Student: The target is a thioesterase domain-containing protein from Sordariomycetes.

Target sequence: MEITGTPEERVQLLLDFASKSDKNWQSRISPYVKLLSVDASAPHPSVVFSFIVAECHNNASDNMHGGAIATLFDWATSMPLALVCRPGYWSFMGVSRSLNVSYLRPAPVGTECVVECEIVSVGKRLAMLRGTLRRRSDGAILAICNHDKVNTDPPVGKL

Starting minibinder sequence: HRRYRIAIDVPSADAAMVIMLIHQGYGDPRAIGLPADARLRIVAIYESPDGKSYRLVLEVEEN

Predicted starting complex, target first:
């Protein structure tokens, strides 16, 4: 029996899983997300996704709802942790302590976006994560996110 | 309906993470030789002295 998986494959697995069920919180977001690139290198491991704004993300003005943007960031900015995790260290992806979003430009239905996600810093207990939502056509910043998480992994003993 | 414990030794953090993700519901228990309906609970995790390999003790429940 051979057990294999790379950090890059782990991000895609998590995206595939998030897209699979219509019963979880992000189920209307994740099917519109695609992985574009992964950079596992220090000091700022990062993941870039594409995202397409669909009608199910709308607010009353035909633009992506701010709550939907926050849901996208909550999930997406956590994904770089999958590049660095190991037993006892972010393998459960932690829990959010704060999620701060600044909404800078509207994202109408049909907008193709790039979601740039990075670890700003990570330690045994705390992680500082950052996200930027850009319009793909011209690179304009639509929203930005600062996301703090606390590690929840069970303890690891020594053999 | 069966419940039992196993220990799995893996040579790397990446291999350990495959099992950790299966435990969390991401992935297929058949990848580690268990039935597709197996549910896992992590009982204990141990790291080798050189920090490179792991032993995972799991409780397995299957129908």
């Amino acid at each position: 029996m051979e057990i294999t998986g790379t950090p890059e494959e782990r991000v895609q697995l998590l995206l595939d899983f998030a897209s699979k069920s219509d019963k979880n919180w992000q189920s209307r977001i994740s099917p519109y997300v695609k992985l574009l690139s992964v950079d596992a290198s220090a000091p700022h491991p990062s993941v870039v996704f594409s995202f397409i704004v669909a009608e199910c993300h709308n607010n009353a003005s035909d633009n992506m709802h701010g709550g939907a943007i926050a849901t996208l960031f909550d999930w997406a900015t956590s994904m770089p942790l999958a590049l660095v995790c190991r037993p006892g260290y972010w393998s459960f992806m932690g829990v959010s302590r704060s999620l701060n979003v600044s909404y800078l430009r509207p994202a109408p239905v049909g907008t193709e976006c790039v979601v740039e996600c990075e670890i700003v810093s990570v330690g045994k207990r705390l992680a500082m994560l950052r996200g930027t939502l850009r319009r793909r056509s011209d690179g304009a910043i639509l929203a930005i996110c600062n996301h703090d998480k606390v590690n929840t992994d069970p303890p690891v003993g020594k053999l | 309906h069966r419940r039992y414990r196993i220990a799995i030794d893996v040579p790397s953090a990446d291999a350990a993470m495959v099992i950790m993700l299966i435990h969390q519901g991401y992935g297929d228990p058949r990848a580690i030789g268990l039935p597709a309906d197996a549910r896992l609970r992590i009982v204990a995790i141990y790291e080798s002295p050189d920090g490179k390999s792991y032993r995972l003790v799991l409780e397995v429940e299957e129908n």

The structures and the effects on binding are all computed, so they are presumably sensible estimates but are not measurements.

Is any binding penalty predicted for Arg5→Glu in the binder?

Tutor: None, and no bonus either. Position 5 lies on the binder's first strand, where neither side chain keeps a lasting contact with the target. That is probably why reversing the charge matters so little. The starting design remains the running best.

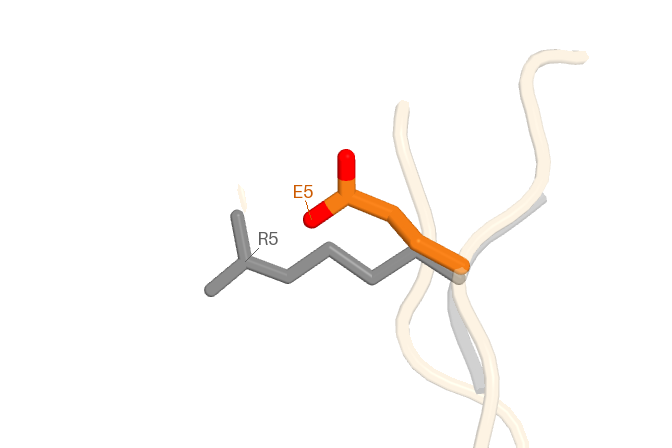
Arg5→Glu, with the old side chain gray and the new one orange; target residues, blue in close-ups, are too distant to appear here. Only one of the repeated predictions is pictured each time, with dashes for its possible hydrogen bonds; only those that persist from model to model count as bonds in the text.

Student: Up, down or flat: what does Ala15→Leu do to predicted binding?

Tutor: Down. Ala15, on the binder's helix, rests against target Ile3, whereas leucine meets target Pro87 in a shifted pose. Binder Met17 gains target Leu13 and Leu14, but the salt bridge from binder Asp14 to target Arg10 is among the losses. The larger side chain may not fit the original seating, and it is not kept.

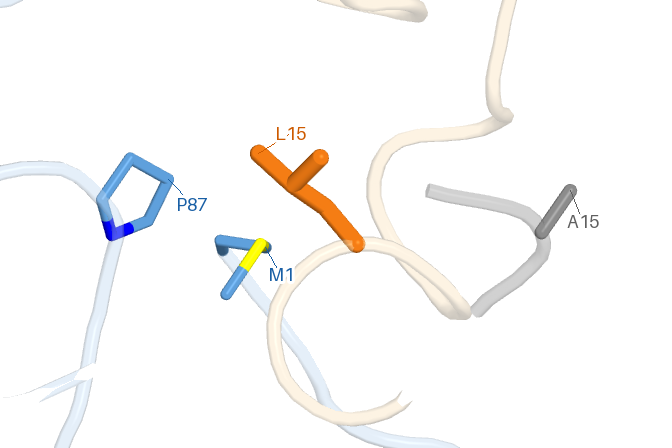
Ala15→Leu near target Met1 and Pro87, with the old binder laid onto the new pose.

Student: Which way would you expect Leu21→Gln to push affinity?

Tutor: Up, by the prediction, and this mutant becomes the running best. This helix position trades target Arg10 for Phe17 as the binder settles differently. Binder Ala15 moves from target Ile3 to Pro87, and binder Ala16 from Pro87 to Cys85 and Arg86. The Asp14 salt bridge disappears here too, so it seems dispensable. The gain may owe more to the new seating than to glutamine's polarity.

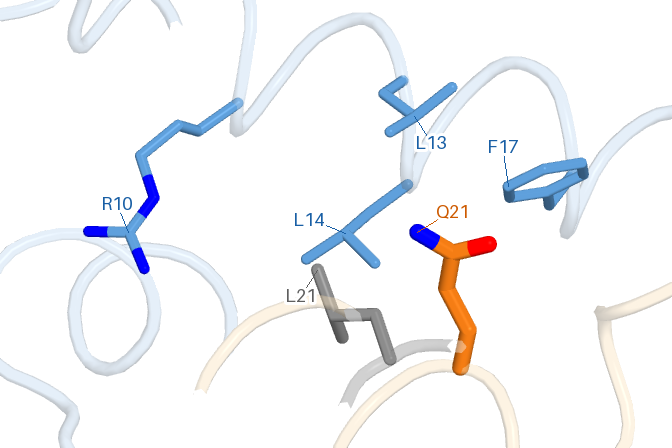
Leu21→Gln beside target Arg10, Leu13, Leu14 and Phe17.

Student: Does combining Ala15→Met, His23→Glu and Pro49→Met carry a predicted penalty?

Tutor: Yes, a large one, so all three are dropped. On the helix, position 15 still meets target Pro87 and position 23 still meets Phe92, while loop position 49 only grazes target Leu159 either way. Binder Ala16 loses target Arg86, but the contacts explain little. A negative charge beside the Phe92 ring could be unfavorable, though no mutation is isolated here.

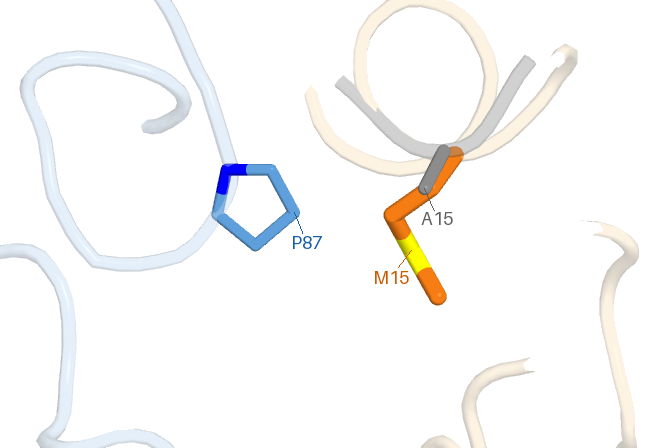
Ala15→Met beside target Pro87.

Student: Is modelled binding up, down or flat with Tyr46→Leu?

Tutor: Flat. On the binder's second strand, leucine lies against target Gly157 and Leu159 just as tyrosine does. The ring and its hydroxyl appear unnecessary for that packing. The running best keeps Tyr46.

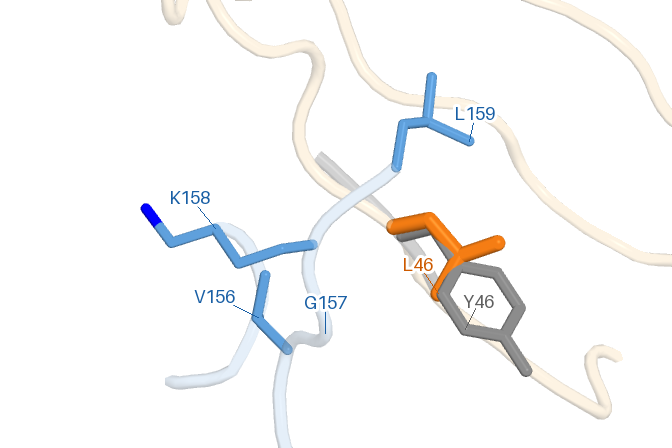
Tyr46→Leu alongside target Val156, Gly157, Lys158 and Leu159.

Student: I'd welcome your view on where Ile19→Ser, Tyr26→Ile and Tyr54→Asp together take predicted affinity.

Tutor: Far down. Helix residue Ile19 nestles against target Pro87, Ser91 and Phe92, while serine only skims the latter two. Loop residue Tyr26 covers target Leu14, Phe17 and Ala18, while isoleucine keeps just Phe17. On the third strand, Tyr54 spans target Pro87 and Val156, while aspartate hardly reaches Pro87. Thinner hydrophobic packing is the likely cause, though the blame cannot be divided. None is kept.

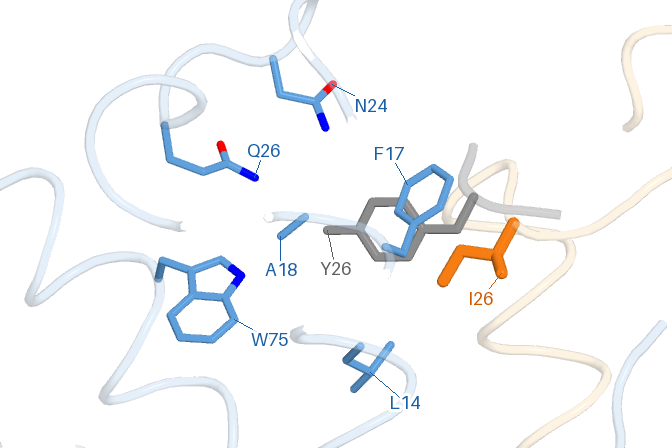
Tyr26→Ile with nearby target residues, including Leu14, Phe17 and Ala18.

Student: Any expected cost to binding from Ala13→Met, Gln21→Tyr and Ile42→Val?

Tutor: Yes, a predicted penalty, and the running best stands. Helix residue Ala13 makes a backbone hydrogen bond to target Thr4, whereas methionine sits against target Arg86 and Pro87. Binder Tyr21 meets target Ile3, Leu13 and Leu14 instead of Phe17, and strand position 42 loosens its hold on target Phe92. The pose shifts, restoring the Asp14 salt bridge but taking binder Ala15 and Ala16 from their partners, which may be a poor trade.

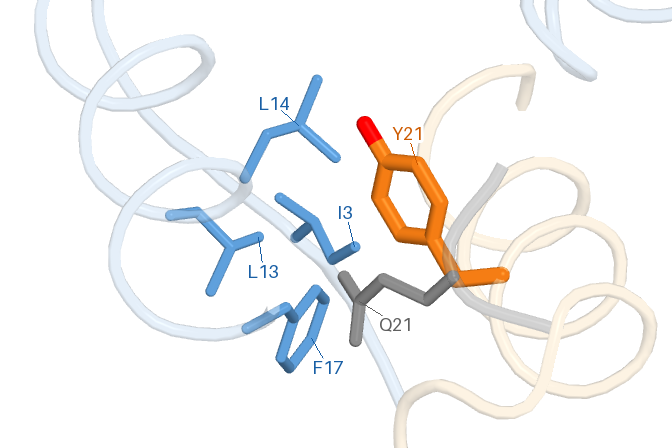
Gln21→Tyr among target Ile3, Leu13, Leu14 and Phe17.

Student: Up, down or flat for computed binding with Ile45→Val, Glu47→His and Tyr54→Ala?

Tutor: Down steeply, so they are discarded. The mutant cannot be placed reliably on the target, leaving only the old contacts to reason from. Binder Ile45 and Glu47 pair backbone to backbone with the target's tail, both at Gly157 and Glu47 also at Leu159. Ile45 additionally touches target Pro154 and Val156, and binder Tyr54 touches Pro87 and Val156. Trimming those two side chains might undermine the pairing.

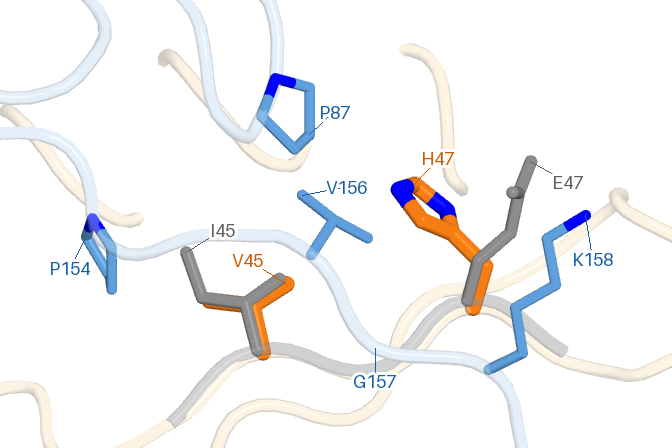
Ile45→Val and Glu47→His laid onto the earlier design's pose, near target Pro154, Val156, Gly157 and Lys158.

Student: Would Gly25→Ile, Glu47→Leu and Tyr54→Arg raise or lower predicted affinity?

Tutor: Lower it greatly, again with no trustworthy pose, and none carries forward. Binder Gly25 has no stable target contact, but loop glycines can adopt backbone shapes that isoleucine resists. Arginine also puts a charge where Tyr54 meets nonpolar target side chains. Each mutant replacing Tyr54 fares very badly, which is suggestive, although other mutations always accompany it.

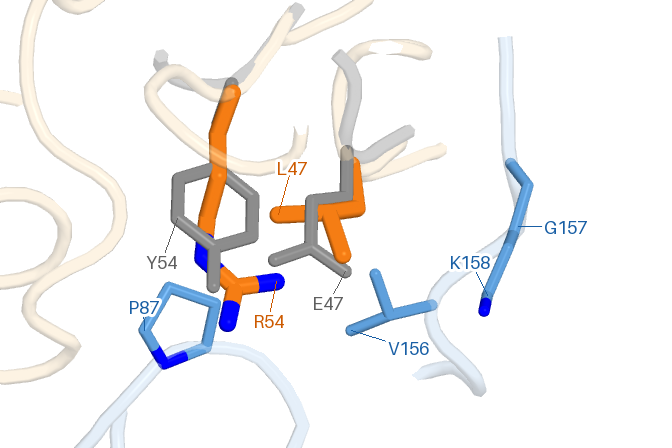
Glu47→Leu and Tyr54→Arg laid onto the earlier design's pose, near target Pro87, Val156, Gly157 and Lys158.

Student: Is there a modelled penalty for Ala13→His, Ala16→Met and Tyr26→Met?

Tutor: Yes, a heavy one, leaving the running best unchanged. Position 13 exchanges its hydrogen bond to target Thr4 for contact with Arg86. Position 16 leaves target Cys85 and Arg86 for Pro87, and position 26 retains only target Phe17. Crowding along the helix and reduced coverage by the loop could both contribute.

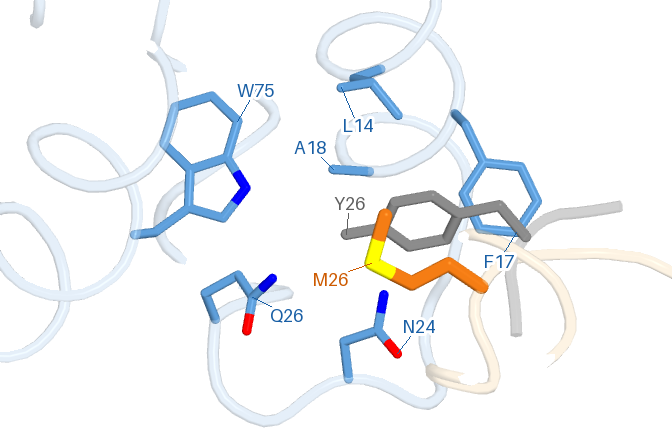
Tyr26→Met with surrounding target residues, including Leu14, Phe17 and Ala18.

Student: And Ala16→Val alone: is predicted binding up, down or flat?

Tutor: Far down, so alanine stays. Its methyl group tucks against target Cys85 and Arg86, whereas valine ends up on Pro87. The binder shifts, and its Met17 loses target Arg10 and Leu14. Since this is a single mutation, the damage traces to position 16, probably because the helix approaches too closely there to accommodate a branched side chain.

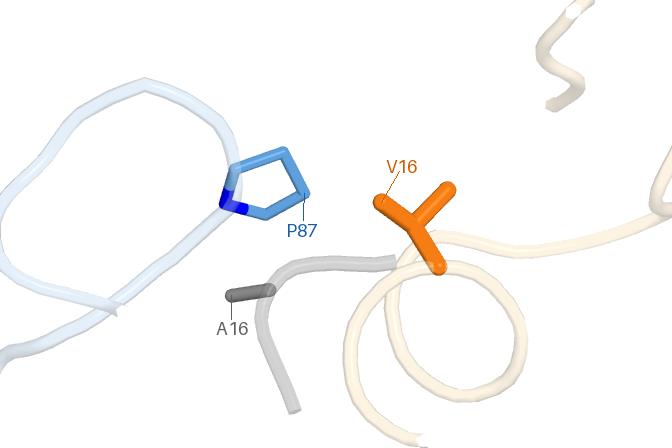
Ala16→Val beside target Pro87, with the old binder laid onto the new pose.

Student: In which direction do Gln21→Phe, Gly27→Phe and Arg39→Lys move expected affinity?

Tutor: Up, making this mutant the running best with all three mutations. Where Gln21 touches only target Phe17, phenylalanine also reaches Met1, Ile3, Leu13 and Leu14, a hydrophobic patch suited to a nonpolar ring. Binder Phe27, in a loop, just brushes target Met1, and strand position 39 has no steady contact before or after. Phe21 looks like the main contributor, but this mutant does not isolate it.

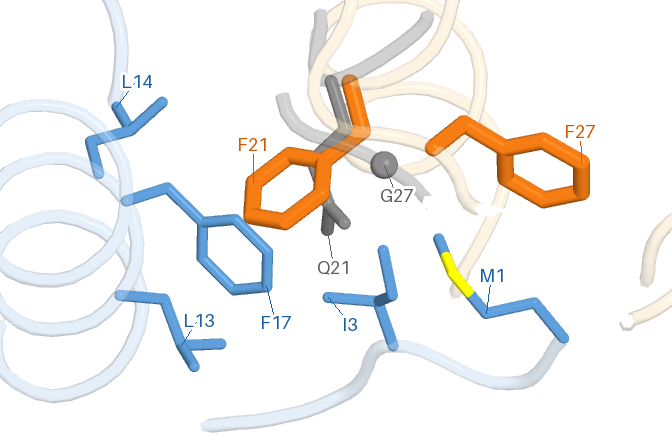
Gln21→Phe and Gly27→Phe with target Met1, Ile3, Leu13, Leu14 and Phe17.

Student: Does Ala16→Gly cost any predicted binding?

Tutor: No, nor does it add any. Glycine gives up the packing against target Cys85 and Arg86 but makes a backbone hydrogen bond to Ser91, while binder Met17 picks up target Ala82 and Cys85. Set beside valine and methionine, this suggests that smallness is what position 16 needs. Ala16 is retained.

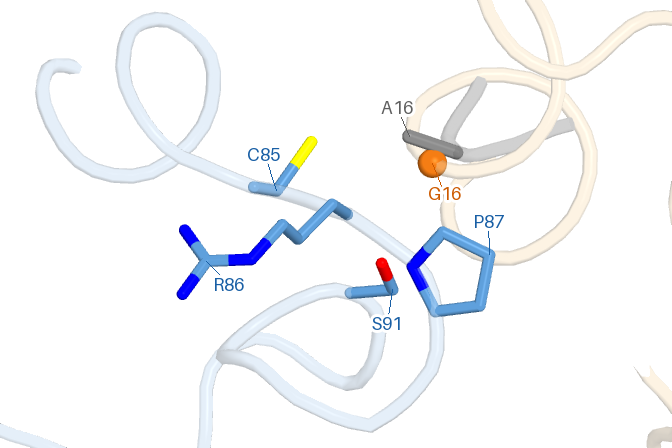
Ala16→Gly beside target Cys85, Arg86, Pro87 and Ser91.

Student: Up, down or flat: how is Glu47→Ile predicted to affect binding?

Tutor: Flat, so Glu47 stays. Isoleucine preserves the backbone hydrogen bonds to target Gly157 and Leu159 and adds contact with Val156 and Lys158, while binder Ala15 loses target Pro87. This strand position seems to work mainly through its backbone. Losing glutamate is therefore unlikely, by itself, to explain the earlier mutants carrying histidine or leucine here.

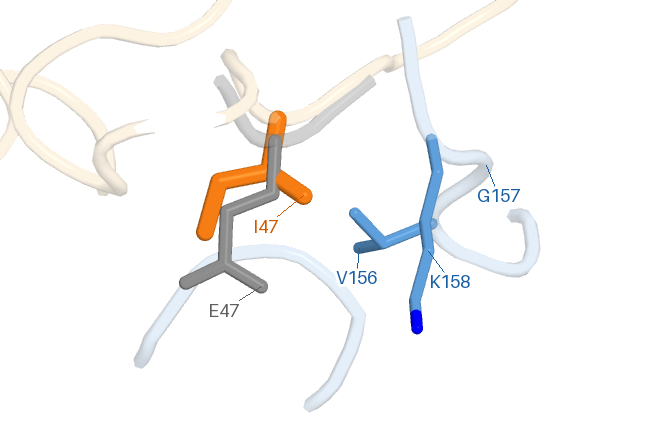
Glu47→Ile alongside target Val156, Gly157 and Lys158.

Student: What is your reading of Phe21→Leu, Tyr26→Phe and Ala31→Lys: higher or lower modelled affinity?

Tutor: Neither, it seems, and the running best holds. Positions 21 and 26 each keep only target Phe17, while binder Lys31 reaches target Met1 from a loop position with no previous steady contact. The contacts don't explain why so much packing can go without cost. Lysine might compensate, but the result cautions against calling Phe21 or Tyr26 essential.

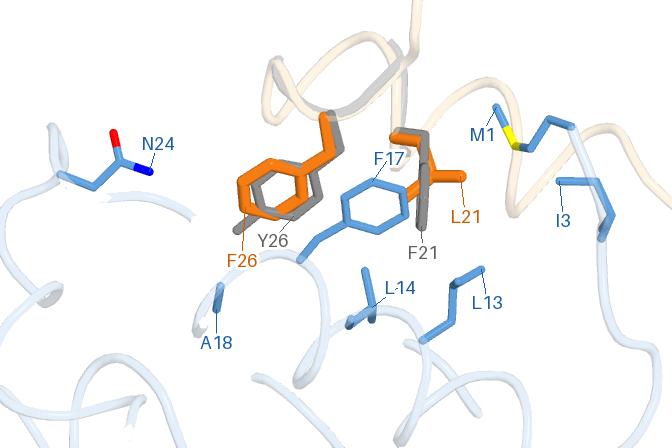
Phe21→Leu and Tyr26→Phe with target residues including Met1, Leu14, Phe17 and Ala18.

Student: Any computed binding penalty from His23→Tyr?

Tutor: Yes, a penalty, so histidine remains. Both rings lie against target Phe92 from the binder's helix, but in the mutant, binder Tyr26 loses target Leu14. The larger ring may disturb the neighboring loop, though that small contact change is thin evidence.

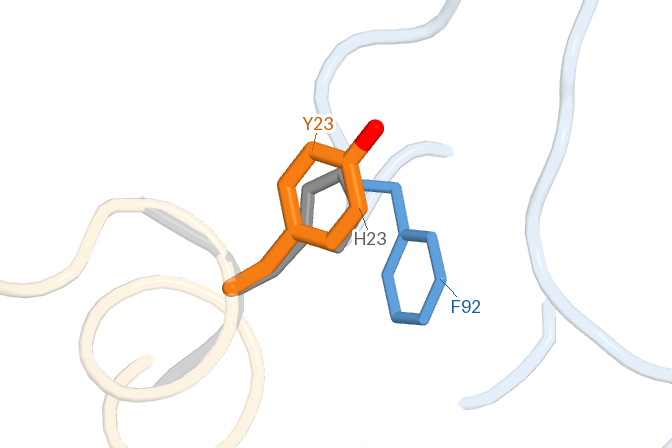
His23→Tyr beside target Phe92.

Student: With Ile19→Asn, Tyr46→Gln and Arg55→His, does predicted binding go up, go down or stay flat?

Tutor: It goes down sharply, and none is adopted. Asn19 forms a hydrogen bond to target Ser91 and still touches Phe92, but loses Pro87. On the strands, position 46 keeps target Gly157 and Leu159, and position 55 keeps Leu159. A hydrogen bond may be poor compensation for buried hydrophobic surface. That fits the Ser19 mutant too, though neither isolates position 19.

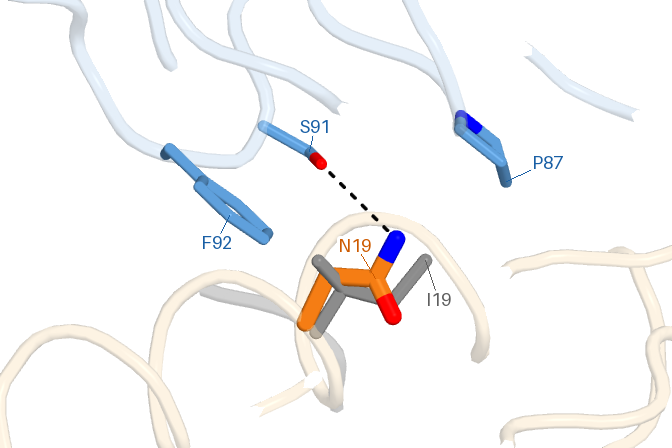
Ile19→Asn beside target Pro87, Ser91 and Phe92.

Student: Which design comes out best overall?

Tutor: The one carrying Leu21→Phe, reached by way of glutamine, together with Gly27→Phe and Arg39→Lys. It is predicted to bind far better than the start, and its interface is modelled with confidence.

Final sequence: HRRYRIAIDVPSADAAMVIMFIHQGYFDPRAIGLPADAKLRIVAIYESPDGKSYRLVLEVEEN

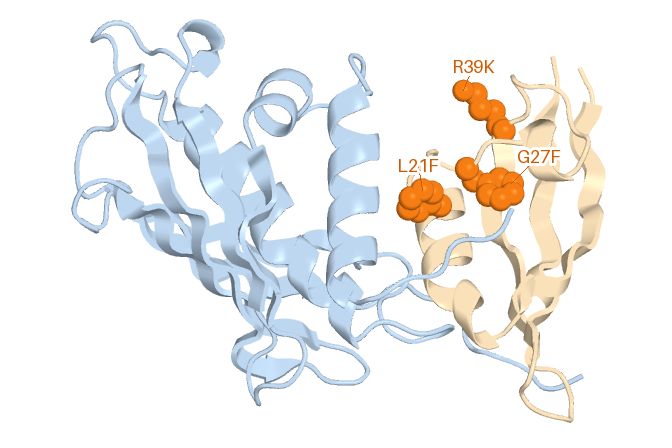
The whole final complex, with the target pale blue, the binder pale orange and the side chains that differ from the start as orange spheres.

Student: So what does this target want from a binder?

Tutor: The predictions favor a closely seated, mostly hydrophobic helix. Binder Met17, Met20 and Phe21, with loop residue Tyr26, cover the target surface around Leu14 and Phe17, although leucine at 21 and phenylalanine at 26 are tolerated alongside Lys31. Binder position 16 does best as alanine or glycine, and Ile19 and His23 suit the area around target Phe92.

They also favor a strand whose backbone, at binder positions 45 and 47, pairs with target Gly157 and Leu159, with binder Ile45 and Tyr54 packed against target Val156. There is room for leucine at binder position 46 or isoleucine at 47.

The clearest things to avoid in the binder are valine at 16, tyrosine at 23 and, at least in the starting design, leucine at 15. With less certainty, because the mutations come in groups, the predictions also disfavor polar residues at 19 and small or charged ones at 54.